The target was a nucleotidyltransferase domain-containing protein from Eubacteriales, possibly just one domain of it: MIDIPSIYQERLLAVYEHFKALDLGEYEVYLFGSYAKREIKSTSDIDLLILLERPLTPKEAKMLRMDLREDYEEKIHYTYEVDVKIYNKARFYELASKLSFESEITKYMLPLKEAVCGE

The starting design was a 92-residue minibinder: SEAAEEAEVQRSIRKHEQLLALGEQSPDPAVRGAVEESKAEIRQLRALGESEEIRAAKKRARHKFDHQLLKALRQSGDKAMLKEARDIMLAN

Predicted complex (target, then binder):
């Protein structure tokens, strides 16, 4: 578990247990944003990046993002927010190859499993 | 940027207002109940002030309403209003 206050560790563990077993085919989950930077405030959301092996249209990505947030946020009774960014993996790294939002994420993002289960 | 973040907040507020107006048109008591609960929750939060914590709580309350509205619309069987609500939520 990354070195953060215990209340945020509990949230991150719950997020990991939920997002590790999604029915999405082949995918990877990364933590980014204030949790990955360890710059957490009580109002901070948990930022997740999901990279799918299969291609997605922009509309499909937006709908999937909304459905995944709805499913989890209801489970936690809306006590905090989880923001999900979803890309096709190849497309994400294509965008990240230039100075961009995606390139900035790649500099400090952590695999969600490593953030929770690592040293 | 601050300008981009403020614009997104205002868009979220406008979407919430559109969804409230949509749900108010429903004859279904559960749909109208979800609308009234959201209005009451937002009124209570507004009365507590304008702190960062209160603004975050309002944001969560709007997301909660989105999910509750969709659930109520699915249960009502009103497929046209359900589609309209999802289109509002997905709009830029």
């Amino acid at each position: 578990m990354i070195d953060i206050p215990s209340i945020y560790q509990e949230r991150l563990l719950a997020v990991y247990e939920h997002f590790k077993a999604l029915d999405l085919g082949e995918y990877e989950v990364y933590l980014f944003g204030s949790y990955a930077k360890r710059e957490i405030k009580s109002t901070s959301d948990i930022d997740l990046l999901i990279l799918l092996e299969r291609p997605l249209t922009p509309k499909e990505a937006k709908m999937l993002r909304m459905d995944l947030r709805e499913d989890y946020e209801e489970k936690i009774h809306y006590t905090y927010e989880v923001d999900v960014k979803i890309y096709n993996k190849a497309r994400f790294y294509e965008l990240a190859s230039k100075l961009s939002f995606e390139s900035e994420i790649t500099k400090y993002m952590l695999p969600l499993k490593e953030a929770v289960c690592g040293e | 940027s601050e300008a981009a973040e403020e614009a997104e907040v205002q868009r979220s507020i406008r979407k919430h207002e559109q969804l409230l107006a949509l749900g108010e048109q429903s004859p279904d008591p559960a749909v109208r109940g979800a609308v009234e609960e959201s209005k009451a929750e937002i009124r209570q939060l507004r009365a507590l002030g304008e702190s960062e914590e209160i603004r975050a709580a309002k944001k969560r309350a709007r997301h909660k309403f989105d999910h509750q509205l969709l659930k109520a619309l699915r249960q009502s069987g009103d497929k046209a209003m359900l589609k309209e609500a999802r289109d509002i939520m997905l709009a830029n």

The site combined a helical stretch of the target, running from Lys59 to Glu74, with loop residues such as Thr43 and Tyr78 and the strand residue Glu81. The binder's third helix lay along the loops and the charged side chains around Arg69 and Glu70, while its fourth helix met the target's Met63 and Met66. All structures and binding effects here were computed rather than measured, and the predictions may be mistaken.

Each step changed the best design so far and was compared with it.

## Step 1: Leu90→Tyr

Leu90, in the binder's fourth helix, rested against the target's Lys62, Met63 and Met66. Replacing it with tyrosine was predicted to impair binding. Tyr90 still touched both methionines and made a backbone hydrogen bond with Lys62, but its large, polar-tipped ring may have suited this greasy patch less well.

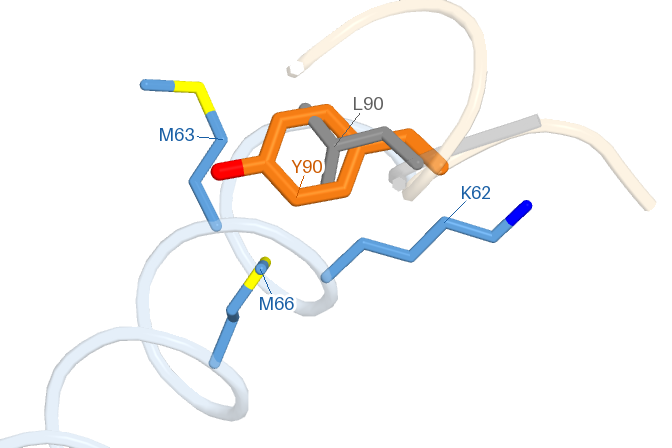
Leu90→Tyr beside the target's Lys62, Met63 and Met66, with the old side chain gray, the new one orange and target residues blue. The close-ups each come from a single predicted structure, whose polar contacts are dashed; a bond that most other predictions lack is treated as absent in the text.

## Step 2: His67→Leu

In the third helix, His67 lay against the target's Glu70 and Tyr78. Leucine here was computed to be highly unfavorable, and the binder could no longer be placed reliably. A branched side chain may have been a poor stand-in for a flat ring.

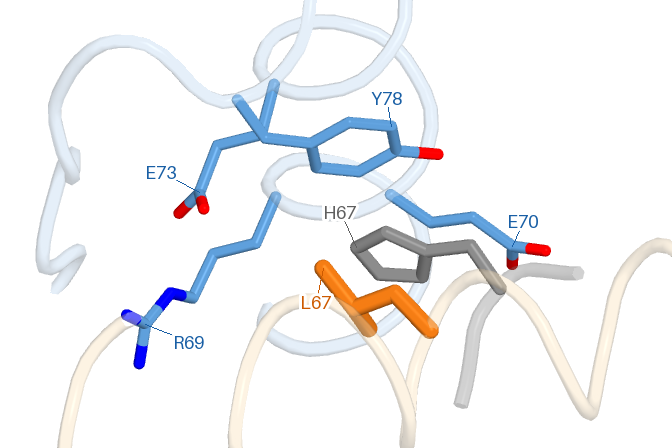
His67→Leu with the target's Arg69, Glu70, Glu73 and Tyr78.

## Step 3: Arg60→Lys

Arg60, also in the third helix, hydrogen-bonded to the target's Tyr78 backbone and lay along Thr79, Tyr80 and Glu81. The substitution to lysine was predicted to be strongly deleterious, leaving no dependable model of the complex. Since the charge was preserved, arginine's reach and broad hydrogen-bonding tip probably mattered.

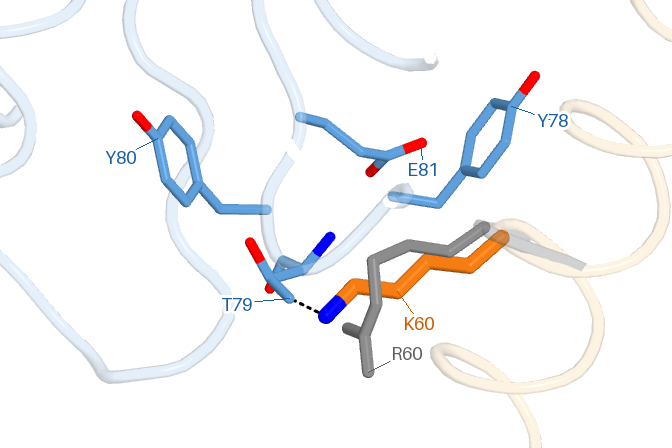
Arg60→Lys next to target residues Tyr78 through Glu81.

## Step 4: Leu90→Gly

Glycine removed the binder side chain that covered the target's Lys62, Met63 and Met66. This was computed to be unfavorable. Only a backbone hydrogen bond with Lys62 remained, so lost hydrophobic contact was a likely cause, perhaps along with glycine's tendency to loosen helices.

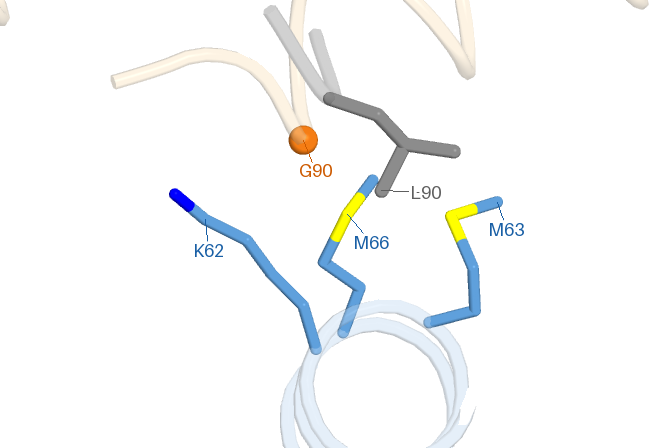
Leu90→Gly opposite the target's Lys62, Met63 and Met66.

## Step 5: His63→Asp and Leu70→Arg

Both substitutions fell in the third helix, where His63 hydrogen-bonded to the target's Arg69 and Glu81, and Leu70 only grazed its Glu70. Together they were predicted to improve binding, and both were carried forward.

Asp63 formed a salt bridge with the target's Arg69, despite sitting near the negative Glu73 and Glu81, and Arg70 formed one with Glu70. The binder's Arg60 and His67 gained interactions with Tyr78, while its Arg86 lost a salt bridge to the target's Asp67. Better charge matching was a plausible explanation, though this step could not divide the credit.

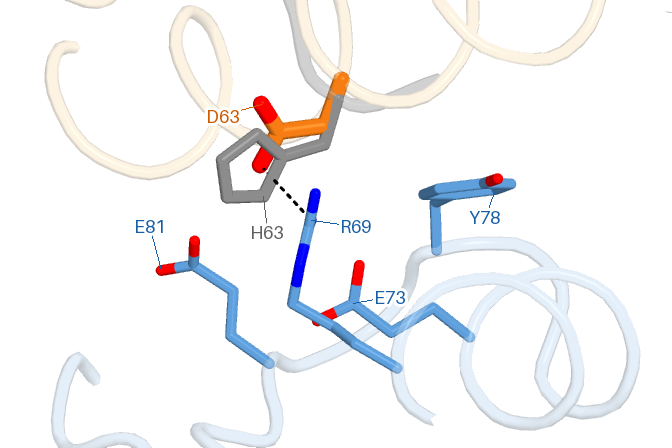
His63→Asp among the target's Arg69, Glu73, Tyr78 and Glu81.

## Step 6: Asp63→Val and Arg70→Asn

The binder's Asp63 and Arg70, paired with the target's Arg69 and Glu70 respectively, were both made uncharged. The predicted effect was severely deleterious, and the binder's placement became uncertain. Neither new residue could form a salt bridge, and both tend to be poor helix formers, so either might have been responsible.

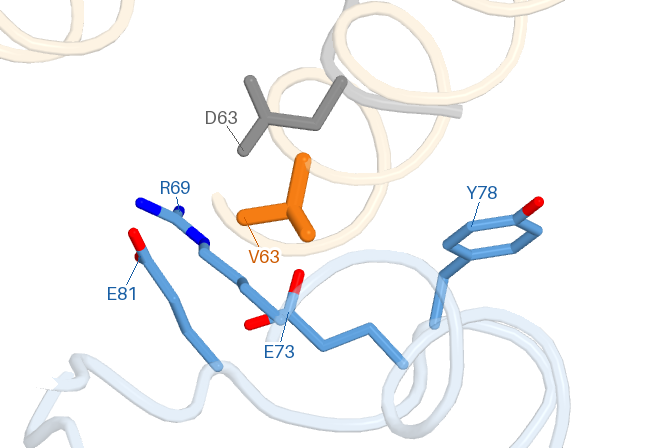
Asp63→Val with the target's Arg69, Glu73, Tyr78 and Glu81.

## Step 7: Asp66→Phe

Asp66, in the binder's third helix, had no consistent contact with the target. Phenylalanine in its place was predicted to impair binding. The ring found no partner either, and although some contacts shifted elsewhere, they offered no clear explanation.

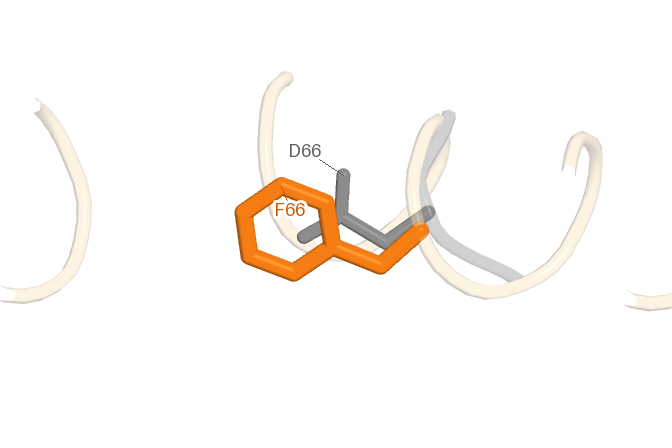
Asp66→Phe, with no target residue near enough to be drawn.

## Step 8: Arg86→Glu

By now Arg86, in the fourth helix, had no lasting partner on the target. Reversing its charge was computed to be favorable, and Glu86 joined the best design so far.

The glutamate merely brushed the target's Met63 and Met66. However, the binder's Arg70 now also leaned on Met66 and formed a salt bridge with the target's Asp67, while Arg60 lost some contact with Tyr78. The benefit may have been indirect, with a negative charge at 86 helping to position Arg70.

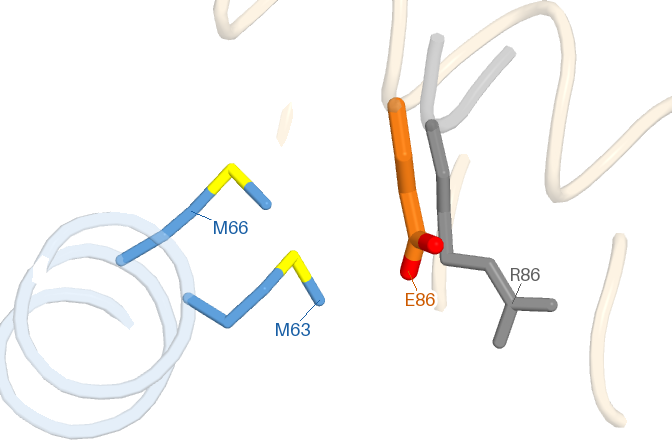
Arg86→Glu near the target's Met63 and Met66.

## Step 9: Glu86→Met

Methionine replaced the binder's Glu86, which lightly touched the target's Met63 and Met66. Binding was predicted to be greatly impaired, even though Met86 made fuller contact with both. The contacts did not explain this, but losing the negative charge may have outweighed the extra packing.

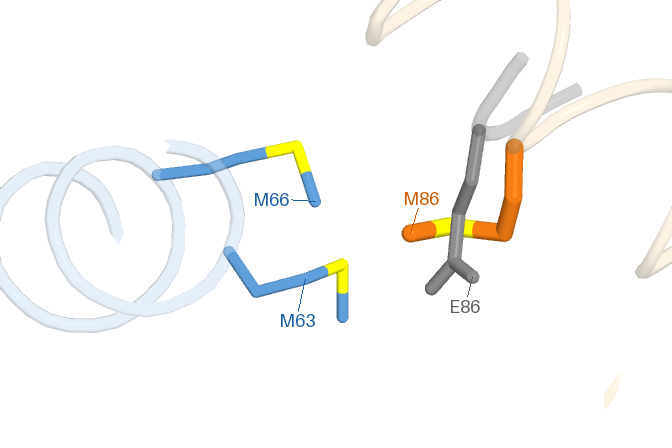
Glu86→Met facing the target's Met63 and Met66.

## Step 10: Arg60→Ser

The binder's Arg60, which reached the target's Tyr78 backbone and lay against the residues just beyond it, was shortened to serine. This was computed to be very unfavorable, and no trustworthy binding arrangement emerged. As with lysine, the likely problem was the loss of arginine's long reach and hydrogen-bonding group.

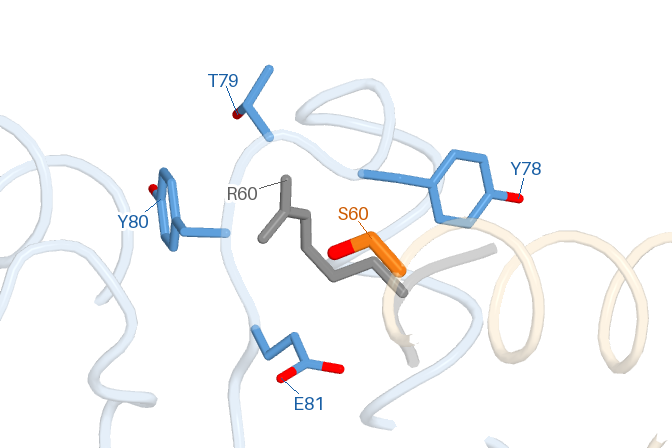
Arg60→Ser alongside the target's Tyr78, Thr79, Tyr80 and Glu81.

## Step 11: His67→Phe

At this stage the binder's His67 rested on the target's Glu70. The substitution to phenylalanine was predicted to be beneficial, and it was kept.

Phe67 spread across the target's Arg69, Glu70 and Glu73, and the binder's Asp63 no longer sat close to the like-charged Glu73. Long charged side chains have hydrocarbon stems against which a ring can lie. The result with leucine, though on an earlier design, suggested that flat shape mattered more than hydrophobicity alone.

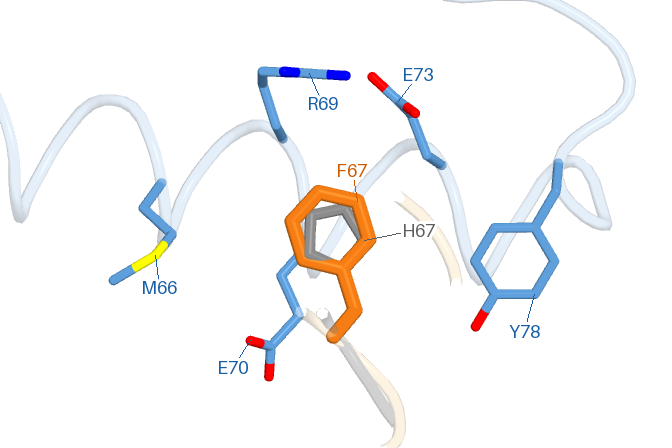
His67→Phe with the target's Met66, Arg69, Glu70, Glu73 and Tyr78.

## Step 12: Ala56→Tyr and Arg74→Glu

In the third helix, Ala56 sat against the target's Thr43, and Arg74 formed a salt bridge with its Glu70. Changing both was predicted to impair binding sharply.

Tyr56 still touched Thr43 and hydrogen-bonded to the target's Glu81 backbone, but Glu74 found no partner and the binder shifted. Its Phe67 left Arg69 and Glu73, and its Lys71 lost a salt bridge to the target's Glu74. Added bulk, the charge reversal or both could have been the cause.

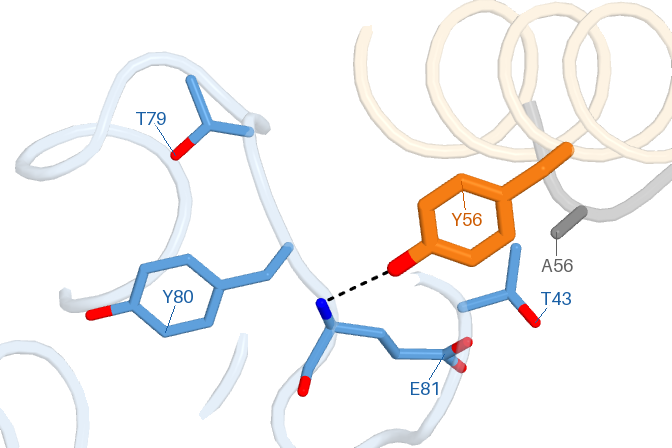
Ala56→Tyr beside the target's Thr43, Thr79, Tyr80 and Glu81.

## Step 13: Met89→Ile

Met89, in the fourth helix, nestled against the target's Met66. Isoleucine there was computed to be highly unfavorable. It hardly reached Met66, while the binder's Phe67 slid from Arg69 and Glu73 to the target's Glu74, and Arg70 lost its bridge to Asp67. Methionine's length and flexibility probably helped keep the binder seated.

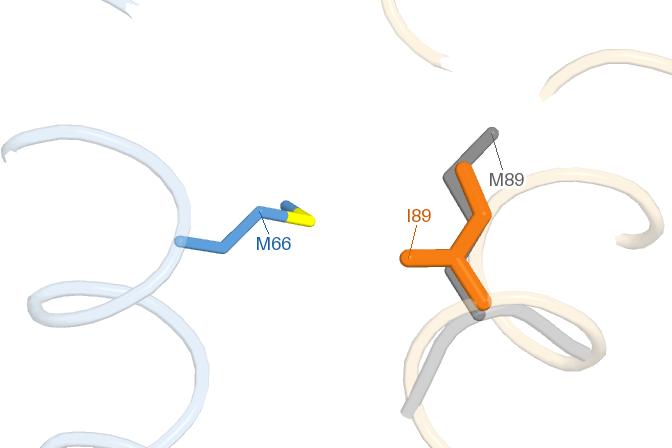
Met89→Ile opposite the target's Met66.

## Step 14: Arg70→Ile

The binder's Arg70 lay on the target's Met66 and formed salt bridges with Asp67 and Glu70. Exchanging it for isoleucine was predicted to be strongly deleterious. Ile70 made no stable contact, and the binder's Arg74 also lost its bridge to Glu70. Tested alone, this substitution supported the idea that the acidic patch needed a long, positive partner.

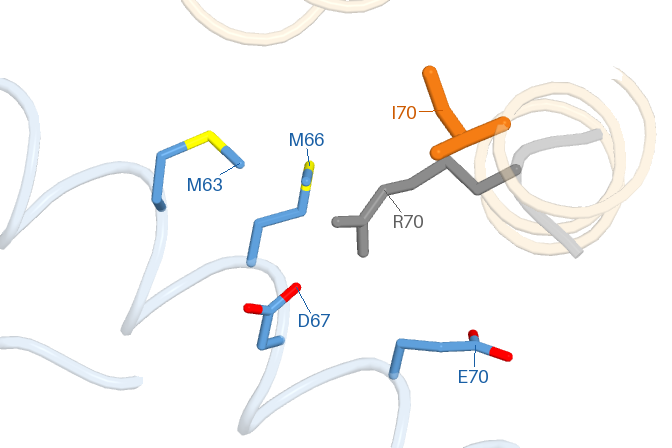
Arg70→Ile with the target's Met63, Met66, Asp67 and Glu70.

## Step 15: Lys39→Arg and Asp63→Ile

Lys39, in the binder's second helix, made no regular target contact, while Asp63 paired with the target's Arg69 and sat near Glu81. The double substitution was computed to be very unfavorable. Arg39 also stayed clear of the target, and Ile63 only skimmed Arg69, Glu73 and Glu81. The missing salt bridge was the likelier cause, although the two changes were not separated.

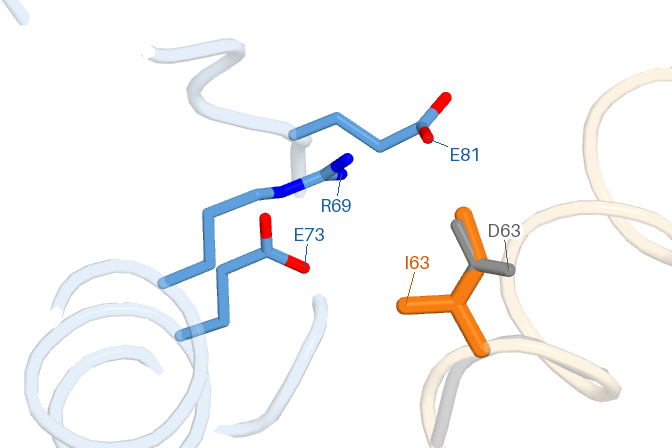
Asp63→Ile near the target's Arg69, Glu73 and Glu81.

## Step 16: Lys64→His

Lys64, in the third helix, lay against the target's Tyr78. With histidine there, predicted binding was badly impaired and the complex could not be modelled with confidence. A short, mostly uncharged ring presumably could not reproduce the way lysine's long chain met the tyrosine.

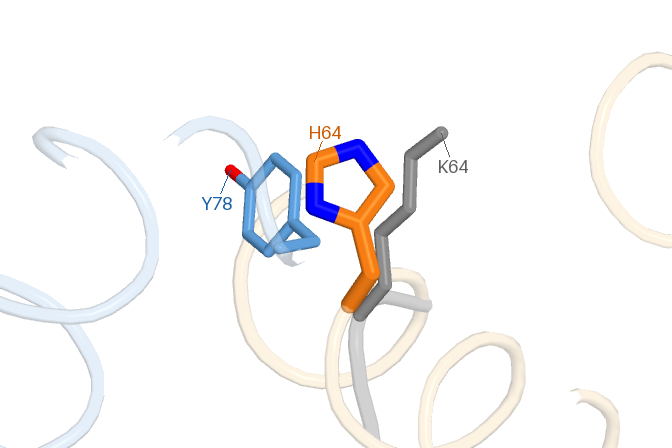
Lys64→His beside the target's Tyr78, with the variant laid onto the earlier design's pose.

## Step 17: Glu86→Asp

This substitution shortened the binder's Glu86, which grazed the target's Met63 and Met66, while preserving its charge. It was predicted to be about neutral, and glutamate stayed. Asp86 rested on Met63, and the binder's Phe67 lost touch with Glu73. Together with the arginine and methionine results, this suggested that negative charge mattered more here than length.

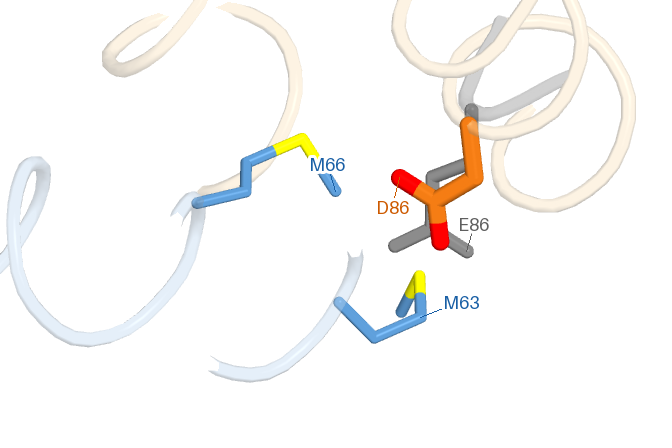
Glu86→Asp next to the target's Met63 and Met66.

## Step 18: Asp63→Tyr

Tyrosine replaced the binder's Asp63, the salt-bridge partner of the target's Arg69 and a close neighbor of its Glu81. The change was computed to be unfavorable. Tyr63 lay against Arg69, but that contact, even with the repulsion from Glu81 gone, apparently did not make up for the lost charge pair.

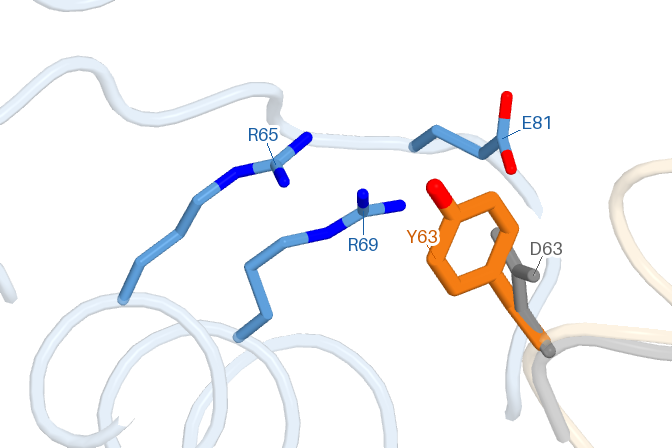
Asp63→Tyr with the target's Arg65, Arg69 and Glu81.

## The final design

The best design overall came from step 11 and carried His63→Asp, His67→Phe, Leu70→Arg and Arg86→Glu: SEAAEEAEVQRSIRKHEQLLALGEQSPDPAVRGAVEESKAEIRQLRALGESEEIRAAKKRARDKFDFQLRKALRQSGDKAMLKEAEDIMLAN

It was predicted to bind far better than the starting design, and its interface was modelled with confidence.

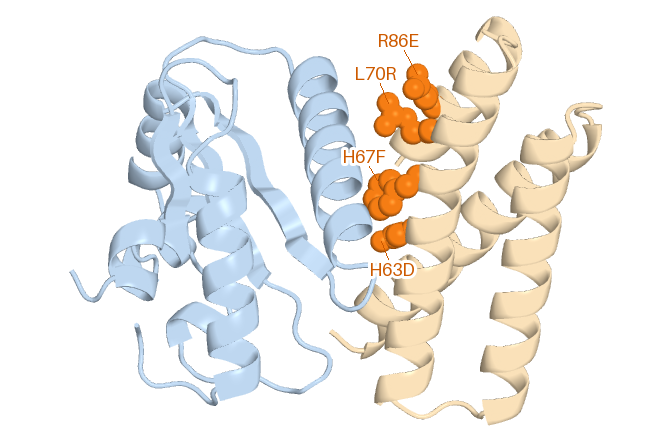
The whole final complex, with the target pale blue, the binder pale orange and the side chains that differ from the start shown as orange spheres.

## What this target wants from a binder

The predictions favored a third helix that matched the target's charges and lay closely against its side chains. That meant arginine at binder position 60 for the Tyr78 backbone, lysine at 64 for the Tyr78 ring, and aspartate at 63 for Arg69. They also favored phenylalanine at 67, across the target's Arg69, Glu70 and Glu73, and arginine at 70 for its Asp67 and Glu70. The binder's Glu52, Ala56, Lys59, Lys71 and Arg74 made further contacts, but none was tested alone.

In the fourth helix, the predictions favored methionine at 89 and leucine at 90 against the target's methionine patch, with an acidic residue at 86.

They argued against removing the charges at binder positions 63, 70 and 86, and against making residue 90 much larger or smaller. Even mild-looking substitutions such as Arg60→Lys and Met89→Ile carried large predicted costs, and added hydrophobicity was favored only at 67, as a flat ring with a surface to lie on.